# A nanobody against a DUF1659 protein

Our target was a DUF1659 domain-containing protein from Bacillota, possibly just one domain: MKTVEKVKLKVSFTINDGEKNVNKSKTYSSINSSASDENLKKAGDAVLTLIEGNNKNVYRIEEAILD

We started from this nanobody, numbered sequentially rather than by an antibody scheme: QVQLQESGGGLVQPGGSLRLSCAASGSTSSIYLMGWYRQAPGKQRELVAAIDSGGLILYADSVKGRFTISRDNAKNTVYLQMNSLKPEDTAVYYCTAVGKRYRKPYWGQGTQVTVSS

Predicted complex (target, then binder):
């Protein structure tokens, strides 16, 4: 059993700097630690529409106490 | 079409507070996420806070604990309460919205926030 204490949304993307592809990421803290994977994916996709780039991915990052 | 109108920017001393408002009009029932971006001179723009239609709230680490995003669904308005302001918070703040069916975001014209003695 685990107790989730912190949830972050991470988005990753690739940009071309004129010579090569560069991988980038941004991490955001979620105030609601009970957010579902589906809700985080939808929010991450929306955030990614605001970011220029290719190869976009959405990640859930958890910090949890193991009981 | 969605139009976004920001207000509430200005000049404030360090440690002070400001409240930004963003009113959405037009086809607002299609909005999935609203949020606030900022861009300081010579820097890349960054998302500072967002709230989605289900009430999920996101903050950049640099503002968590100091900024609070909230929404009034009846007015289609999103607020950003900015407390404990620092000179590093100086930027143009843009309201943004992302629709459920549109992949292209909507942007407001921006409001200047200046934190200086």

Every structure and binding effect you will meet was computed, not measured.

The site had two parts. A target helix presented Ala46 and Leu50, small and large nonpolar side chains, to the nanobody's CDR1, CDR3 and framework. Alongside it, CDR2 formed backbone hydrogen bonds with the target's Ser29 and Ile31, at a strand and its adjoining loop.

All mutations were in the nanobody. Each variant was built on the current lead, initially the starting design, and compared with it.

## Leucine 56 to tryptophan, tyrosine 59 to lysine, proline 105 to phenylalanine

On this prediction, these mutations would make binding far weaker. In CDR2, Leu56 had rested against the target's Leu40, and Tyr59 had bonded to its Ser29. In CDR3, Pro105 had touched the target's Leu50. The larger rings may have crowded the interface, but no reliable pose emerged to show it.

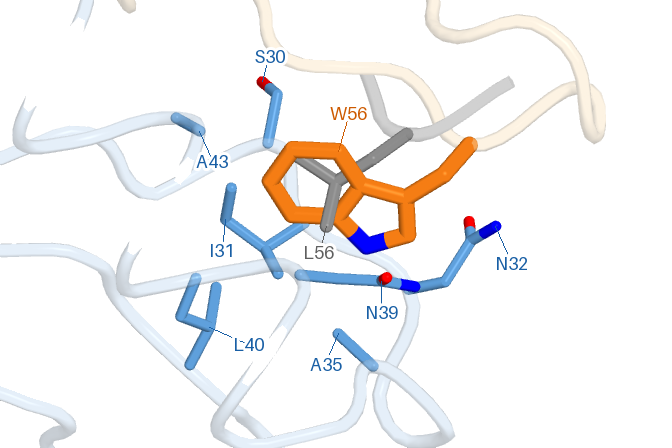
Leucine 56 to tryptophan near target Ile31 and Leu40, with the old side chain gray, the new orange and the target blue. Here and below, any dashes link polar atoms that lie close in one sampled model; the description keeps to bonds found in a majority of the models.

## Isoleucine 57 to leucine, leucine 58 to tryptophan

This variant's predicted grip loosened sharply. Ile57 had paired with the backbone of target Ile31, while Leu58 nestled against target Leu9, Tyr28 and Ser30. Tryptophan may have been too bulky there, although the uncertain placement left that an inference.

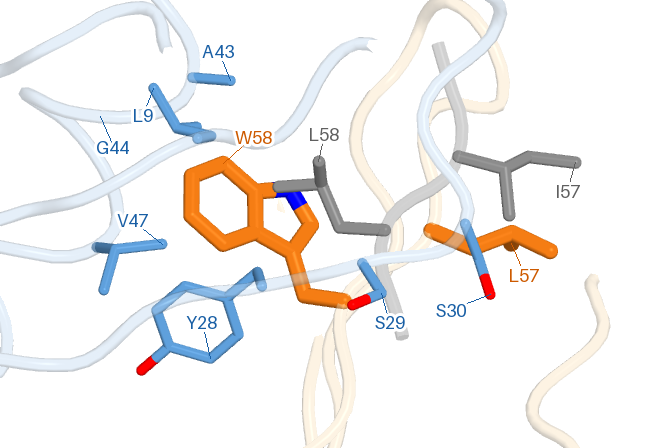
Leucine 58 to tryptophan and isoleucine 57 to leucine, near target Leu9, Tyr28 and Ser30.

## Tyrosine 32 to arginine, isoleucine 57 to alanine, leucine 58 to tyrosine

Here the computed result was a large loss of binding relative to the current lead. Tyr32, in CDR1, had lain against the target's Lys42 and Ala46. With both helix and strand contacts altered and no trustworthy pose, no single mutation could be blamed.

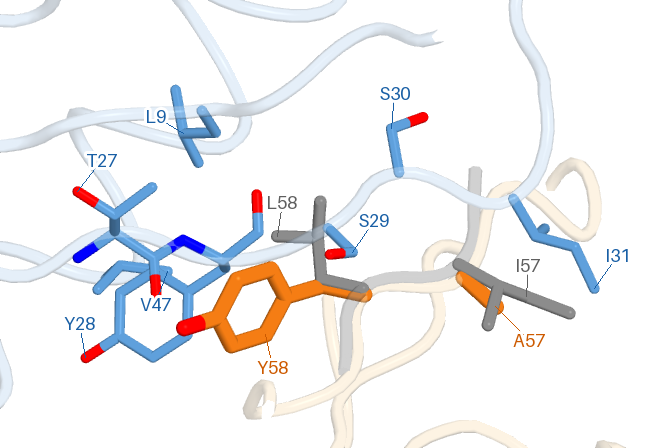
Leucine 58 to tyrosine and isoleucine 57 to alanine, overlaid on the earlier pose near target Tyr28 and Ile31.

## Tyrosine 32 to leucine, valine 98 to methionine

According to the structural model, this pair decreased binding. Tyr32 and CDR3's Val98 had both covered the target's Ala46, with Val98 also reaching its Leu50. The replacements were hydrophobic, so shape may have mattered, but their positions remained unresolved.

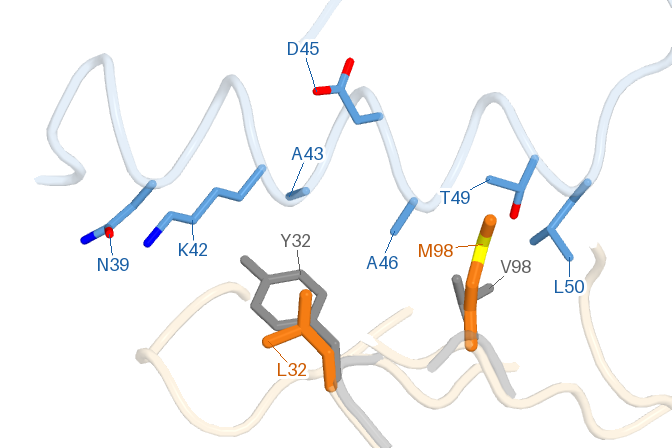
Tyrosine 32 to leucine and valine 98 to methionine, overlaid on the earlier pose near target Ala46 and Leu50.

## Valine 98 to glycine, arginine 103 to asparagine

With these mutations, the current lead was predicted to remain much the better binder. Glycine removed the side chain that had met target Ala46 and Leu50, whereas Arg103 had only grazed target Thr49. Lost packing was a plausible cause, with no dependable pose to confirm it.

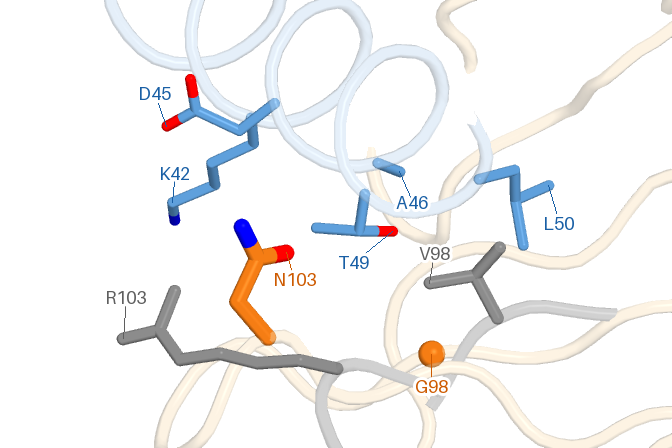
Valine 98 to glycine and arginine 103 to asparagine, near target Ala46, Thr49 and Leu50.

## Leucine 56 to methionine, leucine 58 to tyrosine, arginine 103 to methionine

After these mutations, the nanobody was expected to bind far more loosely, and could not be placed with confidence. Once again an aromatic ring had replaced Leu58 beside the target's strands, although disturbing Leu56's contact with target Leu40 could also have contributed.

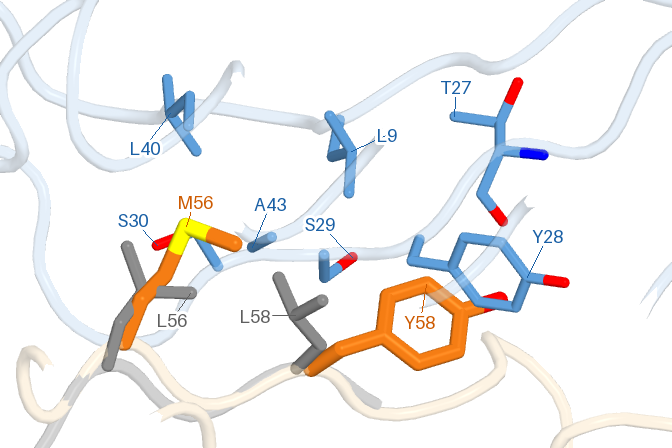
Leucine 58 to tyrosine and leucine 56 to methionine, overlaid on the earlier pose near target Tyr28 and Leu40.

## Aspartate 52 to proline, threonine 96 to serine

These mutations were predicted to make binding much weaker. Asp52 had only brushed the target's Asn39 and Ala43, but proline restricts the backbone and might have distorted CDR2. Serine lacked the methyl group of Thr96, which had sat against target Leu50. No reliable pose distinguished these possibilities.

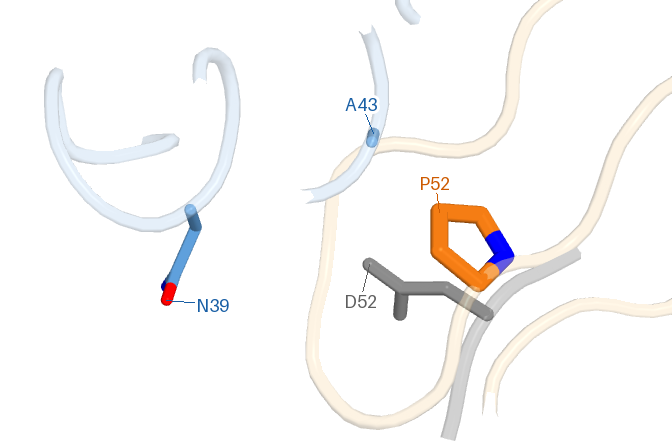
Aspartate 52 to proline, overlaid on the earlier pose near target Asn39 and Ala43.

## Tyrosine 32 to tryptophan, aspartate 52 to tyrosine

The modelled grip of this variant loosened. Both positions had faced the target helix around Lys42 and Ala43, and both became bulkier. Perhaps there was too little room, but the arrangement was too uncertain to say.

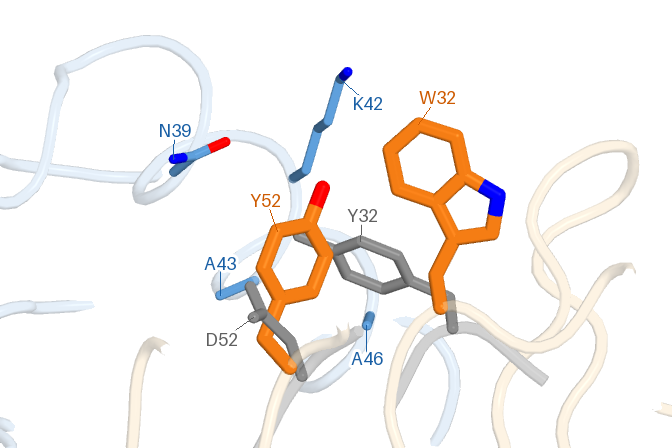
Tyrosine 32 to tryptophan and aspartate 52 to tyrosine, near target Asn39, Lys42 and Ala43.

## Valine 98 to methionine, proline 105 to alanine

For this pair, the prediction was a loss of binding, without a convincing pose. Both original residues had touched the target's Leu50. Position 98 had now fared poorly with a longer side chain and with none, hinting that compact, branched valine suited the helix.

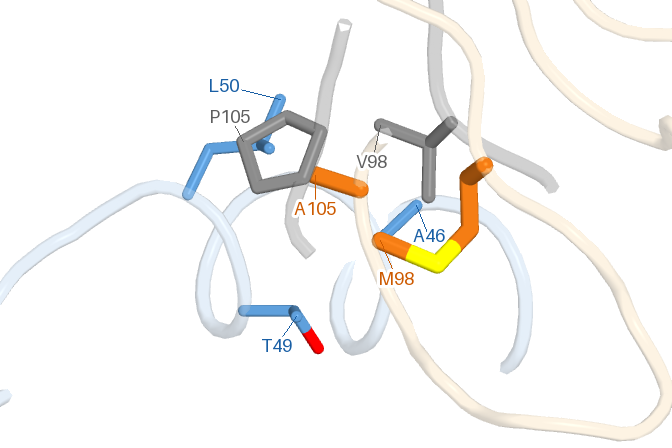
Valine 98 to methionine and proline 105 to alanine, near target Ala46 and Leu50.

## Leucine 58 to alanine, proline 105 to asparagine

In the model, these mutations greatly decreased binding and left the pose uncertain. Alanine shortened the side chain facing target Leu9 and Tyr28, while asparagine brought a polar group to the position beside target Leu50. Either could have cost hydrophobic packing.

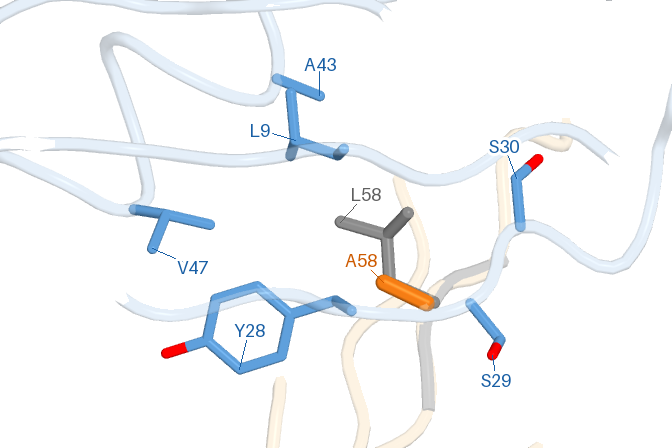
Leucine 58 to alanine, overlaid on the earlier pose near target Leu9 and Tyr28.

## Isoleucine 57 to leucine, leucine 58 to arginine

Against this variant, the current lead was expected to bind far better. No credible pose emerged, but arginine would have brought a charge to the nonpolar patch at target Leu9 and Tyr28, where shedding its water would be costly.

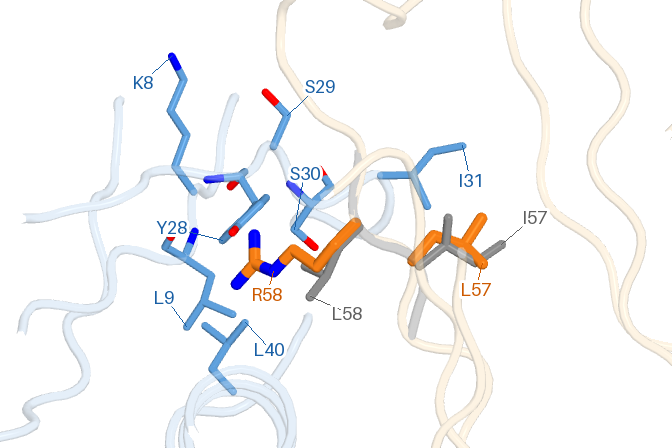
Leucine 58 to arginine and isoleucine 57 to leucine, overlaid on the earlier pose near target Lys8, Leu9 and Tyr28.

## Leucine 58 to serine, arginine 103 to glutamate

After this pair, predicted binding was far looser, and the placement unreliable. The charge reversal near target Thr49 may have mattered, but notice position 58. Larger, smaller, polar and charged replacements had all accompanied large losses, suggesting that leucine matched the target's strands in both size and chemistry.

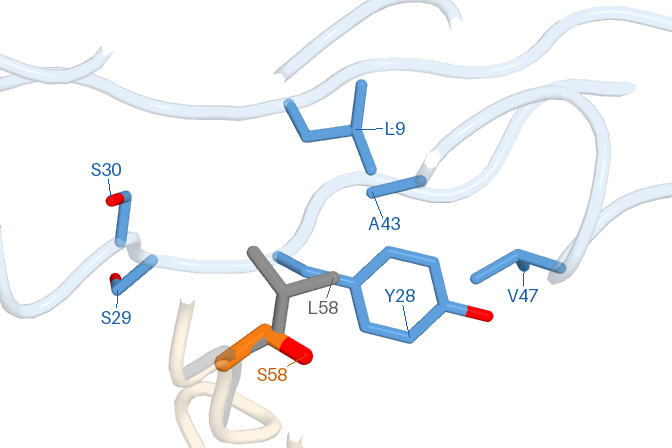
Leucine 58 to serine, overlaid on the earlier pose near target Leu9, Tyr28 and Ser30.

## Tyrosine 32 to arginine, arginine 101 to asparagine

On this prediction, the pair would make binding stronger, and the variant became the current lead. The contacts did not explain why. Arg32 gave up tyrosine's contact with target Ala46 and lay against the like-charged target Lys42. Position 101, in CDR3, made no lasting contact before or after.

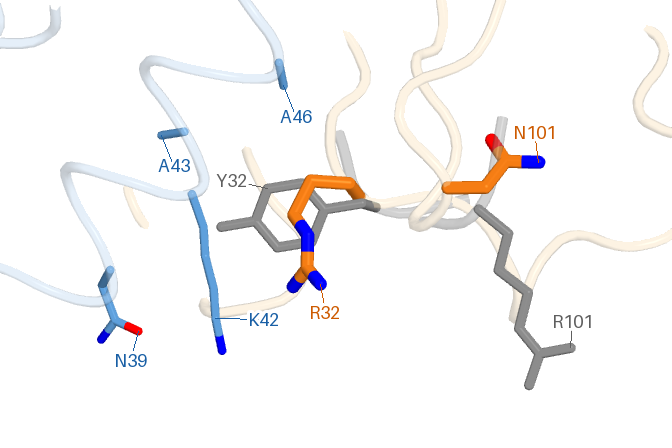
Tyrosine 32 to arginine and arginine 101 to asparagine, with target Lys42 and Ala46.

## Arginine 32 to tyrosine, serine 53 to threonine, tyrosine 102 to leucine

The predicted grip tightened, and this variant became the current lead, retaining Asn101. Restoring Tyr32 removed the positive charge beside target Lys42. Its ring covered the target's Lys42, Ala43 and Ala46, and it hydrogen-bonded to the Ala43 backbone.

In CDR3, Leu102 kept the contact with target Ala46 but gave up tyrosine's contact with target Asp45 and its bond to the target's Lys42 backbone. Position 53 stayed off the interface. Elsewhere, Asp52 bonded to target Asn39, and Ile57 regained its backbone bond with target Ile31. The credit could not be divided among the mutations.

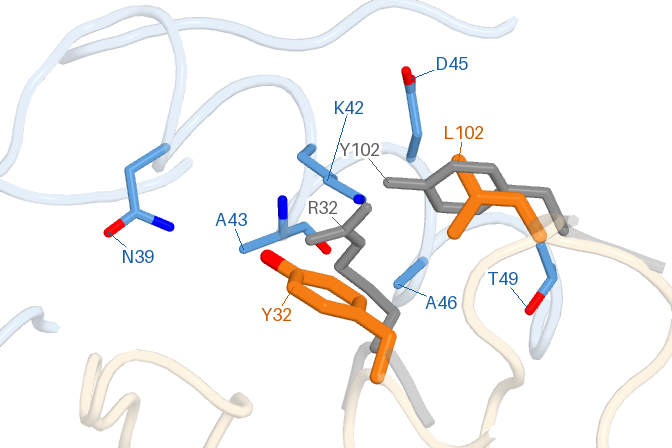
Arginine 32 to tyrosine and tyrosine 102 to leucine, with target Lys42, Ala43 and Ala46.

## Threonine 96 to arginine, leucine 102 to lysine

The computed outcome was a large loss of binding against the current lead. Thr96 had met target Leu50, and Leu102 had met target Ala46. Long, charged side chains probably suited that nonpolar face poorly, though no firm pose was found.

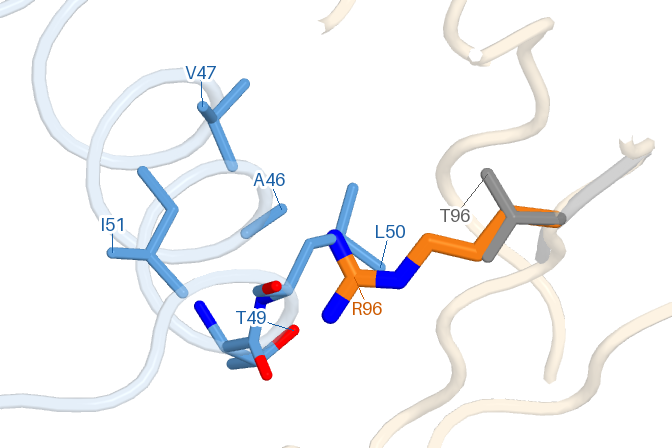
Threonine 96 to arginine, overlaid on the earlier pose near target Ala46 and Leu50.

## Aspartate 52 to alanine, tyrosine 59 to leucine

According to the model, this pair left binding about the same, so the current lead stayed. Ala52 lost the bond to target Asn39. Leu59 merely skimmed target Tyr28, where Tyr59 had bonded to target Ser29 and touched target Ile31. Ile57 also let go of that isoleucine, and Leu58 of target Ser30, while Leu56 picked up the Ile31 contact. Why so many losses cost so little was unclear.

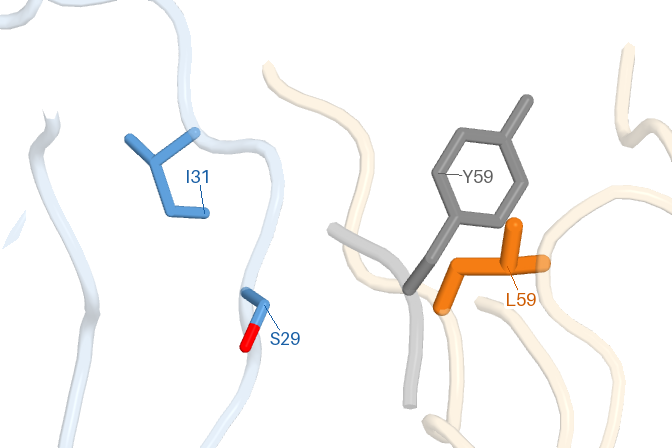
Tyrosine 59 to leucine, with target Ser29 and Ile31.

## Leucine 102 to glutamine, proline 105 to valine

With these mutations, the current lead was predicted to remain by far the better binder. Yet Gln102 added a bond to the target's Lys42 backbone and touched its Asp45, Val105 reached target Thr49 as well as Leu50, and Leu33 met target Ala43. Meanwhile, Tyr32 lost its hydrogen bond and its packing on target Ala43 and Ala46. The new contacts may have come at the expense of a better fit.

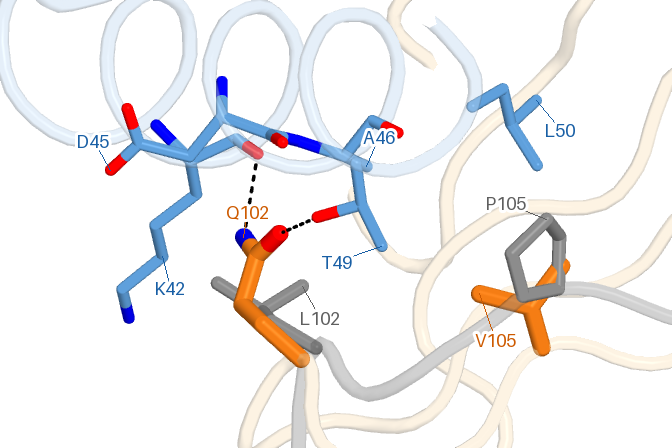
Leucine 102 to glutamine and proline 105 to valine, with target Lys42, Asp45 and Leu50.

## Isoleucine 57 to glutamate, proline 105 to alanine

After these mutations, the nanobody was predicted to bind more tightly, and the variant became the current lead. Glu57 kept both the packing and the backbone bond with target Ile31; such a bond requires no particular side chain. Ala105 only grazed target Thr49 and Leu50, but Leu102 gained a backbone hydrogen bond to that threonine. Removing proline may have let CDR3 settle. Ala105 had earlier accompanied a loss, suggesting that Met98 was the liability then.

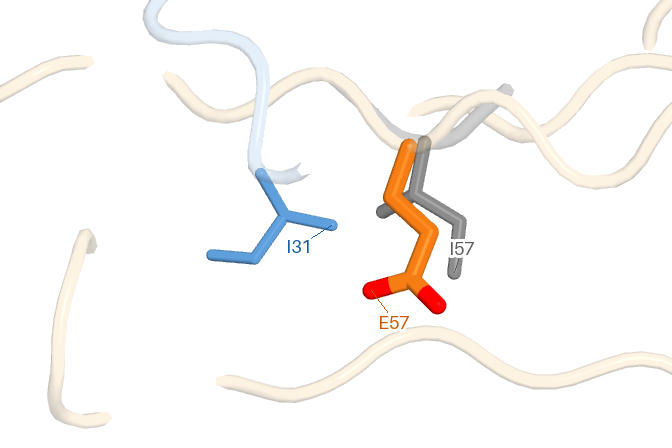
Isoleucine 57 to glutamate, with target Ile31.

## What this target wants

That last variant was the best overall, with a confidently modelled interface and far better predicted binding than the start. It carried Thr53, Glu57, Asn101, Leu102 and Ala105: QVQLQESGGGLVQPGGSLRLSCAASGSTSSIYLMGWYRQAPGKQRELVAAIDTGGLELYADSVKGRFTISRDNAKNTVYLQMNSLKPEDTAVYYCTAVGKNLRKAYWGQGTQVTVSS

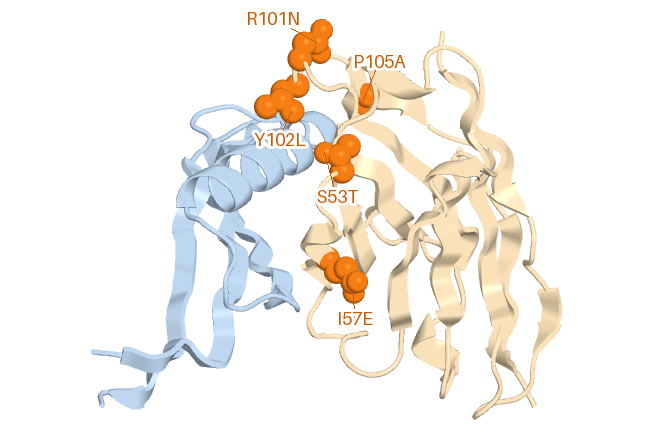
The final complex, with the target pale blue, the nanobody pale orange and side chains differing from the start as orange spheres.

So what did the predictions favor? At the target's strands, they favored a medium-sized hydrophobic residue, Leu58, flanked by backbone bonds from positions 57 and 59. The nanobody's Asp61 kept its salt bridge to target Lys8, though it was never varied.

On the helix, they favored Tyr32 over the target's Ala43, with compact Thr96 and Val98 and nonpolar Leu102 around its Ala46 and Leu50. The nanobody's Leu33, Tyr37, Leu47 and Trp107 completed that surface, also untested. Position 57 accepted a charge, and position 105 a small side chain.

Because mutations always came in groups, these preferences remained inferences. Still, the predictions argued against replacing Leu58, resizing Val98, or putting charges at positions 96 and 102, against the nonpolar face of the target's helix.